Mutating an antibody Fv against an acyl carrier protein

The target was the acyl carrier protein from Sarumanvirus: MNNVASRILGILSTELDLEPEHLSVDHSFHFSEFETALDDEFDLLSGAVVYEFMSVRDMASRIERVLA

The starting Fv, numbered sequentially along each chain, was: VH: QVQLVQSGGEVKKPGASVKVSCKASGYTFTDYIISWVRQAPGQGLEWMGWINPSKGTTNYEQKFQGRVTMTTDTSTGTAYMELRSLTSDDTAVYYCARIPRGSRRGPDGFGYVVWGQGTTVTVSS VL: DIQLTQSPDSLAVSLGERATINCKSSQSLTDEEVNKSYIAWYQQKPGQPPKLLIYWGSTRASGVPDRFSGSGSGTDFTLTISSLQAEDVAVYYCQQYWTRKLTFGGGTKVDIK

Modelled complex:
């Protein structure tokens, strides 16, 4: 599990009040509900990531692209 | 009204440093990233880096890593760019511009809409 | 790192004619899943800071005349001025924001023929 995916899971665990063992990179979420937390965590610019319903794995891949 | 007002032009000798200020007004300073872009005479735009005033984090272009320091003073709403070990190749107009931080206020699109007026730095012996 | 190469370096176009400016990226700037291209276009006149024209590859910024349009995908992008006006004499820059390193193309100077 890469560092970005783990950080996303941590945000989801906190925001949804769920134990980490209940979350997986293959779970999908409406990430538009977490835009502020994700942008702040990864120091993202406005519009850099399009937040949609997708898996944690796919969201991590998008964020990894911006951070490269 | 939203403004970025930069410090005045400077003449420096090779080997010196310059520190350019960019005073923001008319908006919540920490909601925006401040980016620095320079332009040598007759040349194109060159991105130097940016600073997130909310976190104090920076992202520098590789060419400037080690020579540039970007800082902010959130109490005055001012961003600073310091460039060290100047050479004649650093003669340019230096601009600050703002970019919205993430989607905290909802998507506004991308781009440098608000720019400072530019600061001319001349490096000569 | 992403490099942007603009062509031509300069062009002269008769008033009312079409001006076409190309920007080629060293790697794809298009997220095909959401069909968005992470490229912006700016206009710069002498002694002024640049002015944003286009972002997301084809979205016109507020207040930009509709004669300005952006197109393309992948690594190849185009800014088109459909009917050149006197006030369009300027240098035009593309800019990528595929990553947090916000690099510019080298610029294209547009003059009236």
């Amino acid at each position: 599990m890469n560092n970005v995916a783990s950080r996303i899971l941590g945000i989801l665990s906190t925001e949804l009040d769920l134990e980490p063992e209940h979350l997986s990179v293959d779970h999908s979420f409406h990430f538009s509900e977490f835009e502020t937390a994700l942008d702040d965590e990864f120091d993202l610019l406005s519009g850099a990531v399009v937040y949609e319903f997708m898996s944690v794995r796919d969201m991590a891949s998008r964020i990894e692209r911006v951070l490269a | 009204q939203v403004q970025l007002v930069q410090s005045g032009g400077e003449v420096k000798k090779p080997g010196a440093s310059v520190k350019v200020s960019c005073k923001a007004s008319g908006y919540t300073f920490t909601d925006y990233i401040i980016s620095w872009v320079r332009q040598a005479p007759g040349q194109g735009l060159e991105w130097m880096g940016w600073i997130n005033p909310s976190k104090g984090t920076t992202n520098y272009e590789q060419k400037f890593q080690g020579r540039v320091t970007m800082t902010t003073d959130t109490s005055t709403g001012t961003a600073y760019m310091e460039l060290r070990s100047l050479t004649s190749d650093d003669t340019a107009v230096y601009y600050c511009a703002r970019i919205p931080r993430g989607s905290r206020r909802g998507p506004d699109g991308f781009g440098y809409v608000v720019w400072g007026q530019g600061t001319t730095v001349t490096v000569s012996s | 790192d992403i490099q942007l190469t603009q062509s031509p370096d300069s062009l002269a176009v008769s008033l009312g004619e079409r001006a076409t400016i190309n920007c080629k990226s060293s790697q794809s700037l298009t997220d095909e899943e959401v069909n968005k291209s992470y490229i912006a276009w700016y206009q710069q006149k002498p002694g002024q800071p640049p002015k944003l024209l286009i972002y997301w590859g084809s979205t016109r910024a507020s207040g930009v005349p509709d004669r300005f349009s952006g197109s393309g995908s992948g690594t190849d992008f185009t800014l088109t001025i459909s009917s050149l006006q006197a006030e369009d004499v300027a240098v035009y820059y593309c800019q990528q924001y595929w990553t947090r390193k916000l690099t510019f193309g080298g610029g294209t100077k547009v003059d009236i023929k």

Every structure and binding outcome here is a prediction from a modeled interface, and none was measured.

The first step made two mutations, VL D31L and VL W98L, in the starting design, which served as the reference (the best design so far). D31, in CDR-L1, had formed a salt bridge with target R62, while W98, in CDR-L3, had rested against target R65 and hydrogen-bonded to it through its backbone. The variant's predicted interaction lost a great deal of strength against the reference. It could not be placed reliably on the target. Leucine offers an arginine neither a negative charge nor an aromatic face, so either loss could have been responsible.

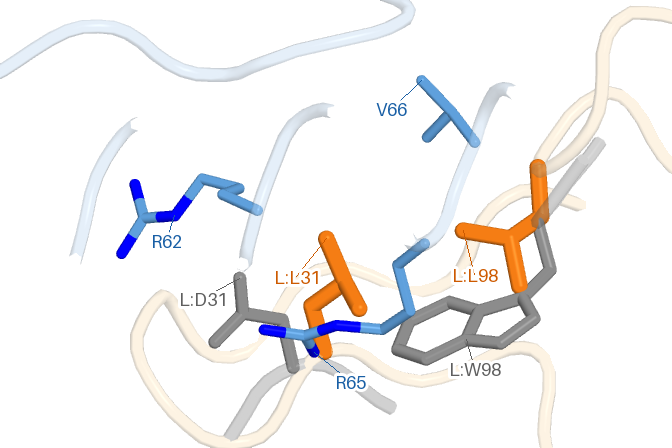
VL W98L and D31L near target R62, R65 and V66, with old side chains in gray, new ones in orange and target residues in blue. Each close-up shows one of several predicted models, with close polar atoms joined by dashes; only those that persist from model to model count as bonds in the text.

The next step tried VL W98D alone, again replacing the tryptophan that lay against target R65. This change sharply decreased the binder's predicted affinity. No dependable bound structure emerged. Although aspartate could in principle pair with arginine, the result suggested that the broad ring mattered more here than an opposite charge.

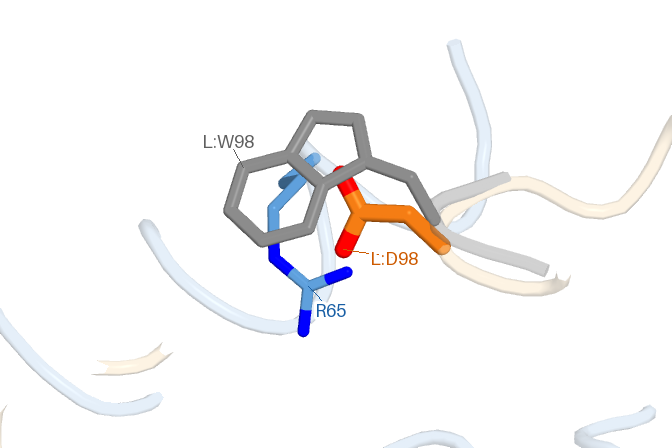
VL W98D beside target R65, with the variant overlaid on the earlier design's pose.

VH R101V and VL L102F came next. R101, in CDR-H3, had made a salt bridge with target D40, and L102, in CDR-L3, had packed against target L45. With both mutations, binding was expected to decrease relative to the reference. V101 only grazed target L44 and S46, while F102 still met L45. Nearby, VH G102 gained a backbone hydrogen bond to target S46, and VL R100 lost one to the backbone of target D43. The missing salt bridge was a plausible cause, though this pair could not establish it.

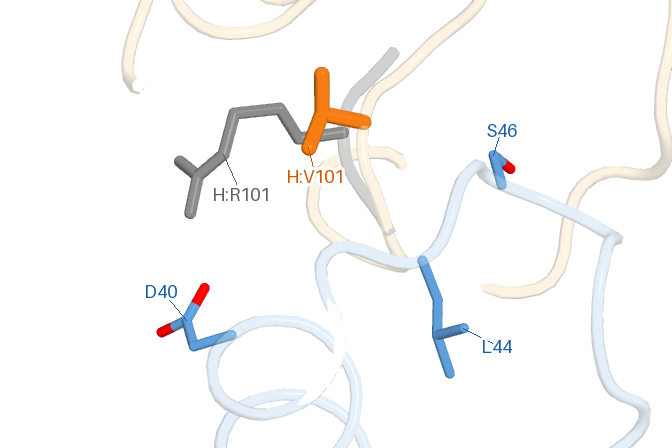
VH R101V with target D40, L44 and S46.

VH P100D replaced a CDR-H3 proline that had packed on target S46 and shared a backbone-to-backbone hydrogen bond with it. With this mutation, the complex was predicted to form less readily. The variant's position on the target was uncertain. Proline restricts the backbone, so its removal may have loosened the loop as well as costing its packing.

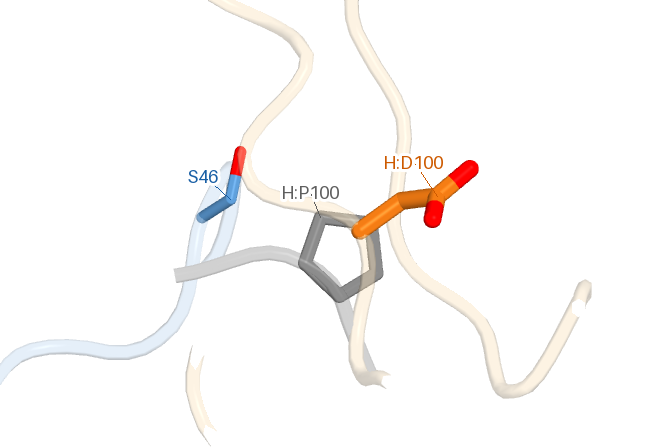
VH P100D beside target S46.

The following step combined VH I99W with VL E33R. I99, in CDR-H3, had packed on target L45. E33, in CDR-L1, had formed a salt bridge with target R62 but also sat near the like-charged target D58. Relative to the reference, predicted affinity was raised. W99 kept the L45 contact and added a hydrogen bond to the backbone of target S46, something an isoleucine side chain cannot do. R33 paired with D58 and lay against target M54, although it now had a like charge nearby in R62. Either mutation could have supplied the gain, and both were carried forward in the new reference.

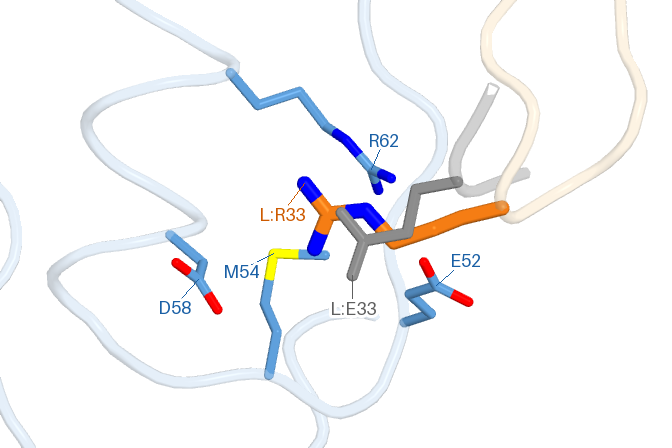
VL E33R among target E52, M54, D58 and R62.

VH F110L was then paired with VL V34I. F110, in CDR-H3, had only brushed target S46 and G47, and V34, in CDR-L1, had packed on target V50. The predicted interaction kept about the strength of the reference. L110 settled against S46 and G47, I34 stayed on V50, and VL R33 picked up packing with target R62. The added contacts brought no clear benefit, and neither mutation was kept.

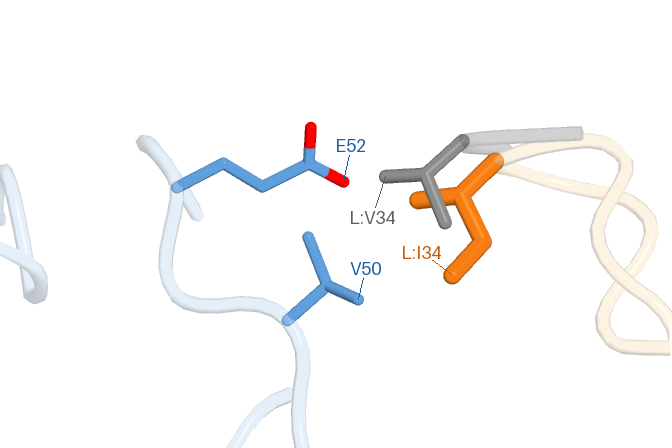
VL V34I with target V50 and E52.

Next came VH I33V and VL Y38N. I33, in CDR-H1, had touched target L45, while Y38, in CDR-L1, had packed on target A48 and hydrogen-bonded to its backbone. Together, the changes left predicted affinity essentially unaltered. V33 still reached L45, and N38 preserved the hydrogen bond without the packing. Smaller residues seemed tolerable when they did similar jobs, but the reference stayed as it was.

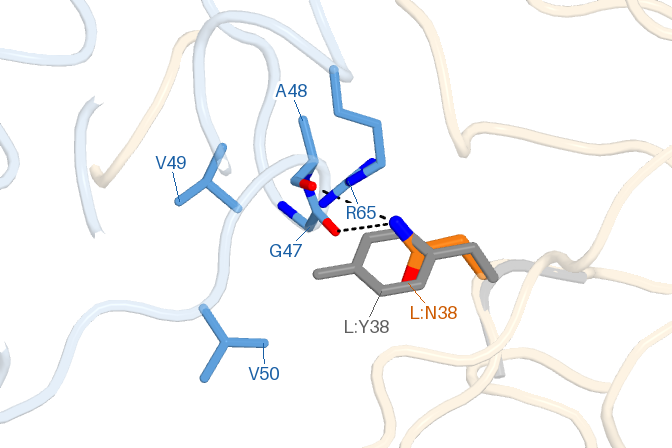
VL Y38N alongside target G47 through V50 and R65.

Another step introduced VL R33G and VL Y38D. R33 had engaged target M54 and D58 while lying near R62, and Y38 had held target A48. For this variant, binding was expected to fall below that of the reference. G33 made only glancing contact with R62, and D38 traded A48 for a salt bridge with target R65. VL W56 also gained a hydrogen bond to the backbone of target G47. These new polar contacts apparently did not make up for what the two larger side chains had provided.

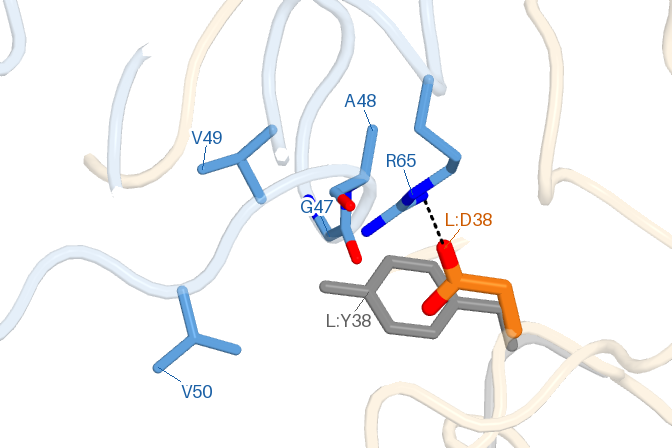
VL Y38D alongside target G47 through V50 and R65.

VH F110K and VL Y38S altered the phenylalanine that skimmed target S46 and G47 and the tyrosine bonded to target A48. The complex was predicted to form much less readily. No trustworthy binding arrangement was found. Lysine may have put a charge where it had no partner, or serine may have been too short to reach A48 as tyrosine and asparagine had.

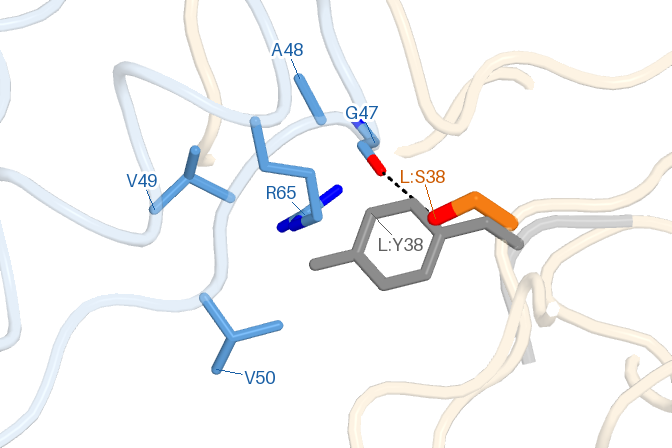
VL Y38S alongside target G47 through V50 and R65.

VH G109N added a side chain to a CDR-H3 glycine that had scarcely met target S46. Predicted affinity was neither clearly raised nor lowered. N109 hydrogen-bonded to S46, but through its backbone, so the new side chain seemed to add little. Glycine was retained.

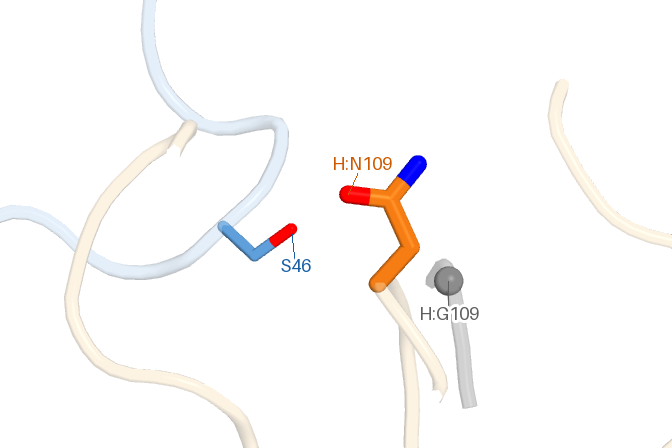
VH G109N beside target S46.

VL L102F was then tested by itself, replacing the leucine that packed on target L45. The modeled interaction remained about as strong as that of the reference. F102 made the same contact, suggesting that either hydrophobic residue would serve, and leucine stayed. This also pointed to VH R101V as the likelier cause of the earlier loss, although the reference had changed in between.

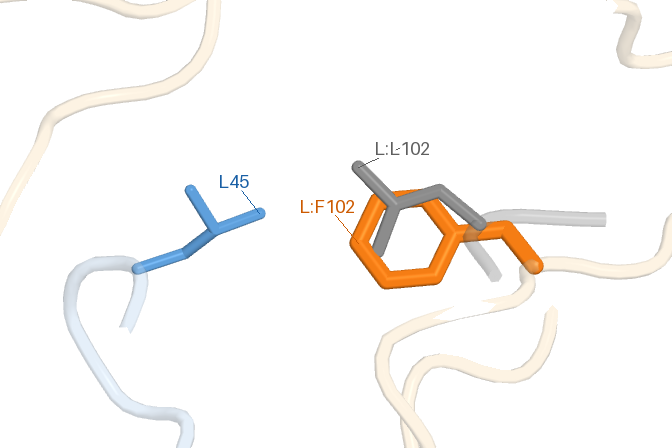
VL L102F beside target L45.

The next mutations, both in CDR-H3, were VH S103T and VH F110I. S103 had hydrogen-bonded to target E35 and, through its backbone, to target D39, while F110 had lain at the fringe of target S46 and G47. The pair increased the binder's predicted affinity. T103 packed on E35, kept the backbone bond and added a side-chain hydrogen bond to D39. I110 packed on S46 and G47, though VH W50 lost its packing on target D43. Threonine's combination of a hydroxyl and a methyl group may have suited this acidic helix. Leucine at 110 had packed similarly without a gain, which hinted at T103, but neither mutation was isolated. Both entered the reference.

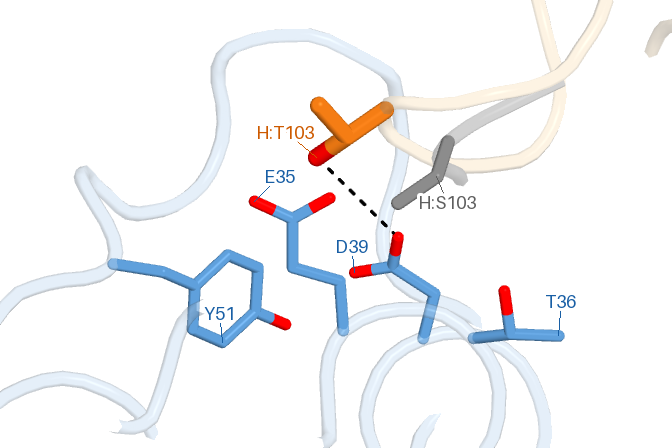
VH S103T with target E35, T36, D39 and Y51.

VL Y38L and VL R100K followed. In the updated reference, Y38 had packed on target A48 and R65 and hydrogen-bonded to R65. R100, in CDR-L3, had bonded to the backbones of target F42 and V66 and packed on V66 and L67. Binding of this variant was expected to decrease. L38 retained only the A48 packing, whereas K100 reproduced the arginine's contacts and also touched target D43. Elsewhere, VH T103 and G109 lost backbone bonds to target D39 and S46, while VH W50, VH T103 and VL W56 gained contacts with target D43, T36 and G47, respectively. Leucine's inability to hydrogen-bond was one possible cause among these shifts.

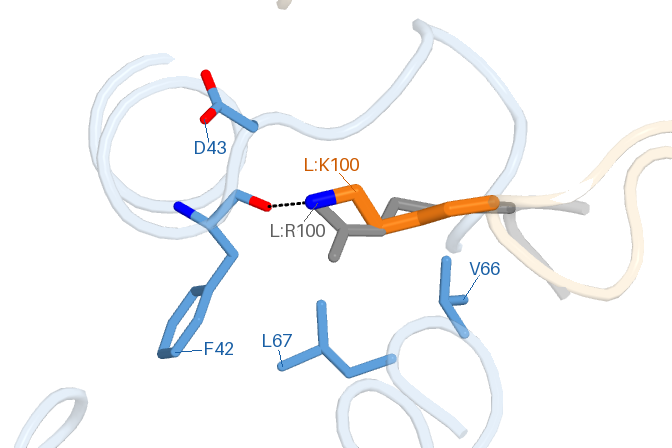
VL R100K with target F42, D43, V66 and L67.

VH P100N returned to the proline that packed on target S46 and bonded to its backbone. The complex was predicted to form far less readily. N100 kept the backbone bond but lost the packing, while VH W50 regained contact with target D43. Since neutral asparagine and charged aspartate had both fared poorly, the likely problem was the loss of proline's ring and the loop shape it imposed.

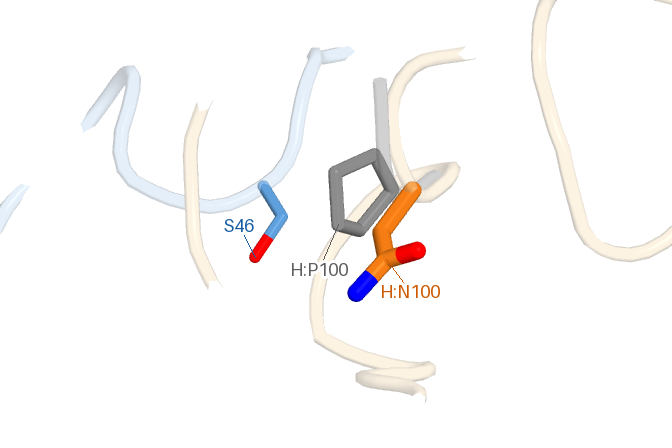
VH P100N beside target S46.

VH G102L replaced a CDR-H3 glycine that had shared a backbone hydrogen bond with target L44. Relative to the reference, predicted affinity rose. L102 gave up that bond and packed against target D39 and D40. VH R104 gained a backbone bond to target S46, VH R105 formed a salt bridge with target E35, and VH W50 again touched target D43. Aspartates are unusual partners for leucine, so the benefit may have come partly from repositioning the loop. This variant became the reference.

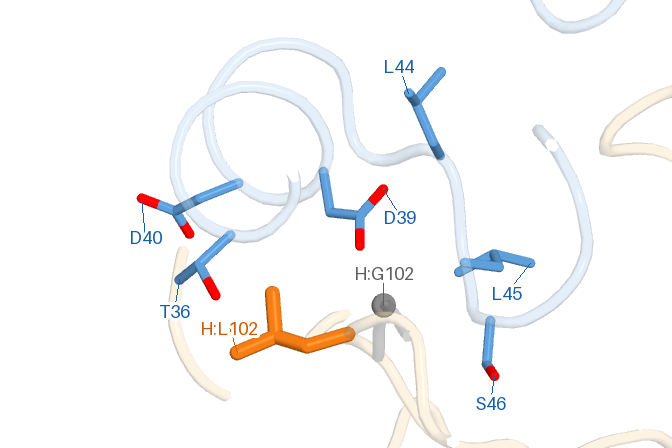
VH G102L with target T36, D39, D40 and L44 through S46.

VH W99I, which restored the starting residue, was combined with VH G109K. W99 had hydrogen-bonded to the backbone of target S46, and G109 had bonded to S46 through its own backbone. The predicted interaction weakened greatly against the reference. I99 returned to target L45, and K109 hardly reached S46. VH L102, T103 and R104 also lost contacts with target D40, E35 and S46, respectively. The disturbance seemed to have spread along CDR-H3, though it could not be assigned to either mutation.

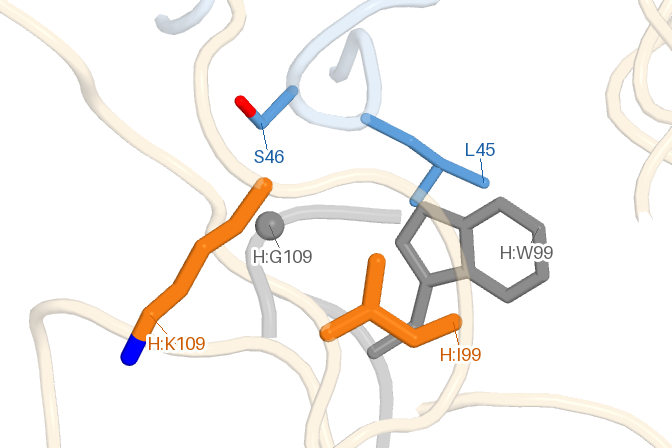
VH W99I and G109K with target L45 and S46.

VH K55S was tried with VL D31Y. K55, in CDR-H2, had hydrogen-bonded to the backbones of target D40 and E41 and formed a salt bridge with target D43, while D31 had paired with target R62. These changes steeply decreased predicted affinity. The modeling gave no convincing complex. Each mutation removed a complementary charge, so either or both may have been to blame.

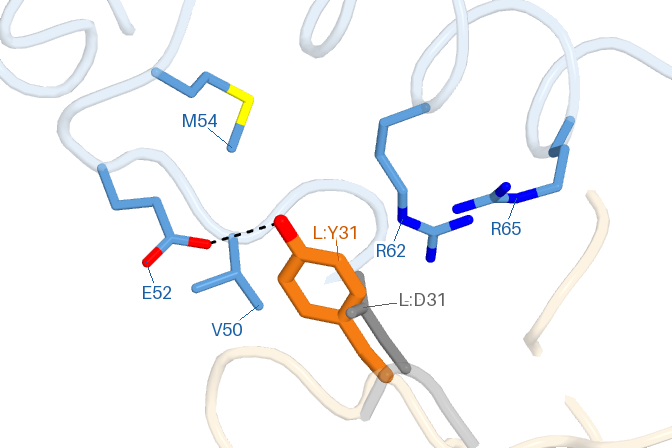
VL D31Y with target V50, E52, M54, R62 and R65.

The best design overall carried VH I99W, G102L, S103T and F110I together with VL E33R. It had a confidently modeled interface and was predicted to bind far better than the starting Fv.

Its sequence was: VH: QVQLVQSGGEVKKPGASVKVSCKASGYTFTDYIISWVRQAPGQGLEWMGWINPSKGTTNYEQKFQGRVTMTTDTSTGTAYMELRSLTSDDTAVYYCARWPRLTRRGPDGIGYVVWGQGTTVTVSS VL: DIQLTQSPDSLAVSLGERATINCKSSQSLTDERVNKSYIAWYQQKPGQPPKLLIYWGSTRASGVPDRFSGSGSGTDFTLTISSLQAEDVAVYYCQQYWTRKLTFGGGTKVDIK

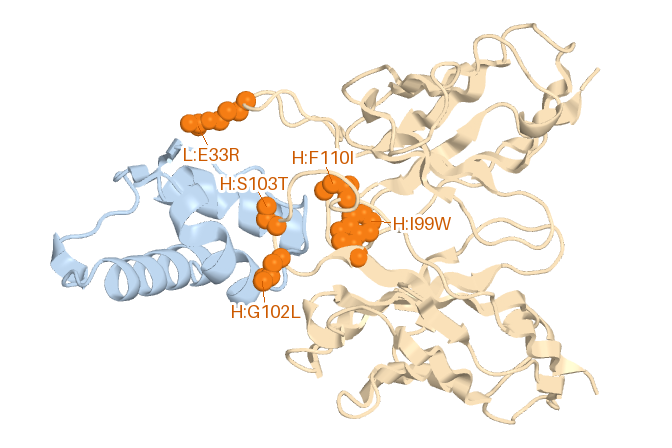
The final complex, with the target in pale blue, the binder in pale orange and side chains that differ from the start as orange spheres.

Taken together, the predictions favored a binder that gripped the target's D43 to A48 loop and matched the charges on either side. On the acidic side, VH R105, R101 and K55 paired with target E35, D40 and D43, and VH N52 and T57 added hydrogen bonds to D43. On the other side, VL D31 paired with target R62, and VL R33 with target E52 and D58. Between them, target L45 took hydrophobic side chains from VH I33, VH W50 and VL L102, with some latitude in size at VH 33 and VL 102.

The clearest single-position preferences were proline at VH 100, leucine over glycine at VH 102, and tryptophan over aspartate at VL 98. Evidence from paired mutations also favored tryptophan at VH 99, threonine at VH 103, isoleucine at VH 110, and a side chain at VL 38 able to hydrogen-bond to target A48, while a long basic residue at VL 100 maintained the contacts with target F42, V66 and L67. The predictions argued against polar replacements for the proline, against removing established charge pairs without a substitute and, less certainly, against lysine at VH 109 or 110.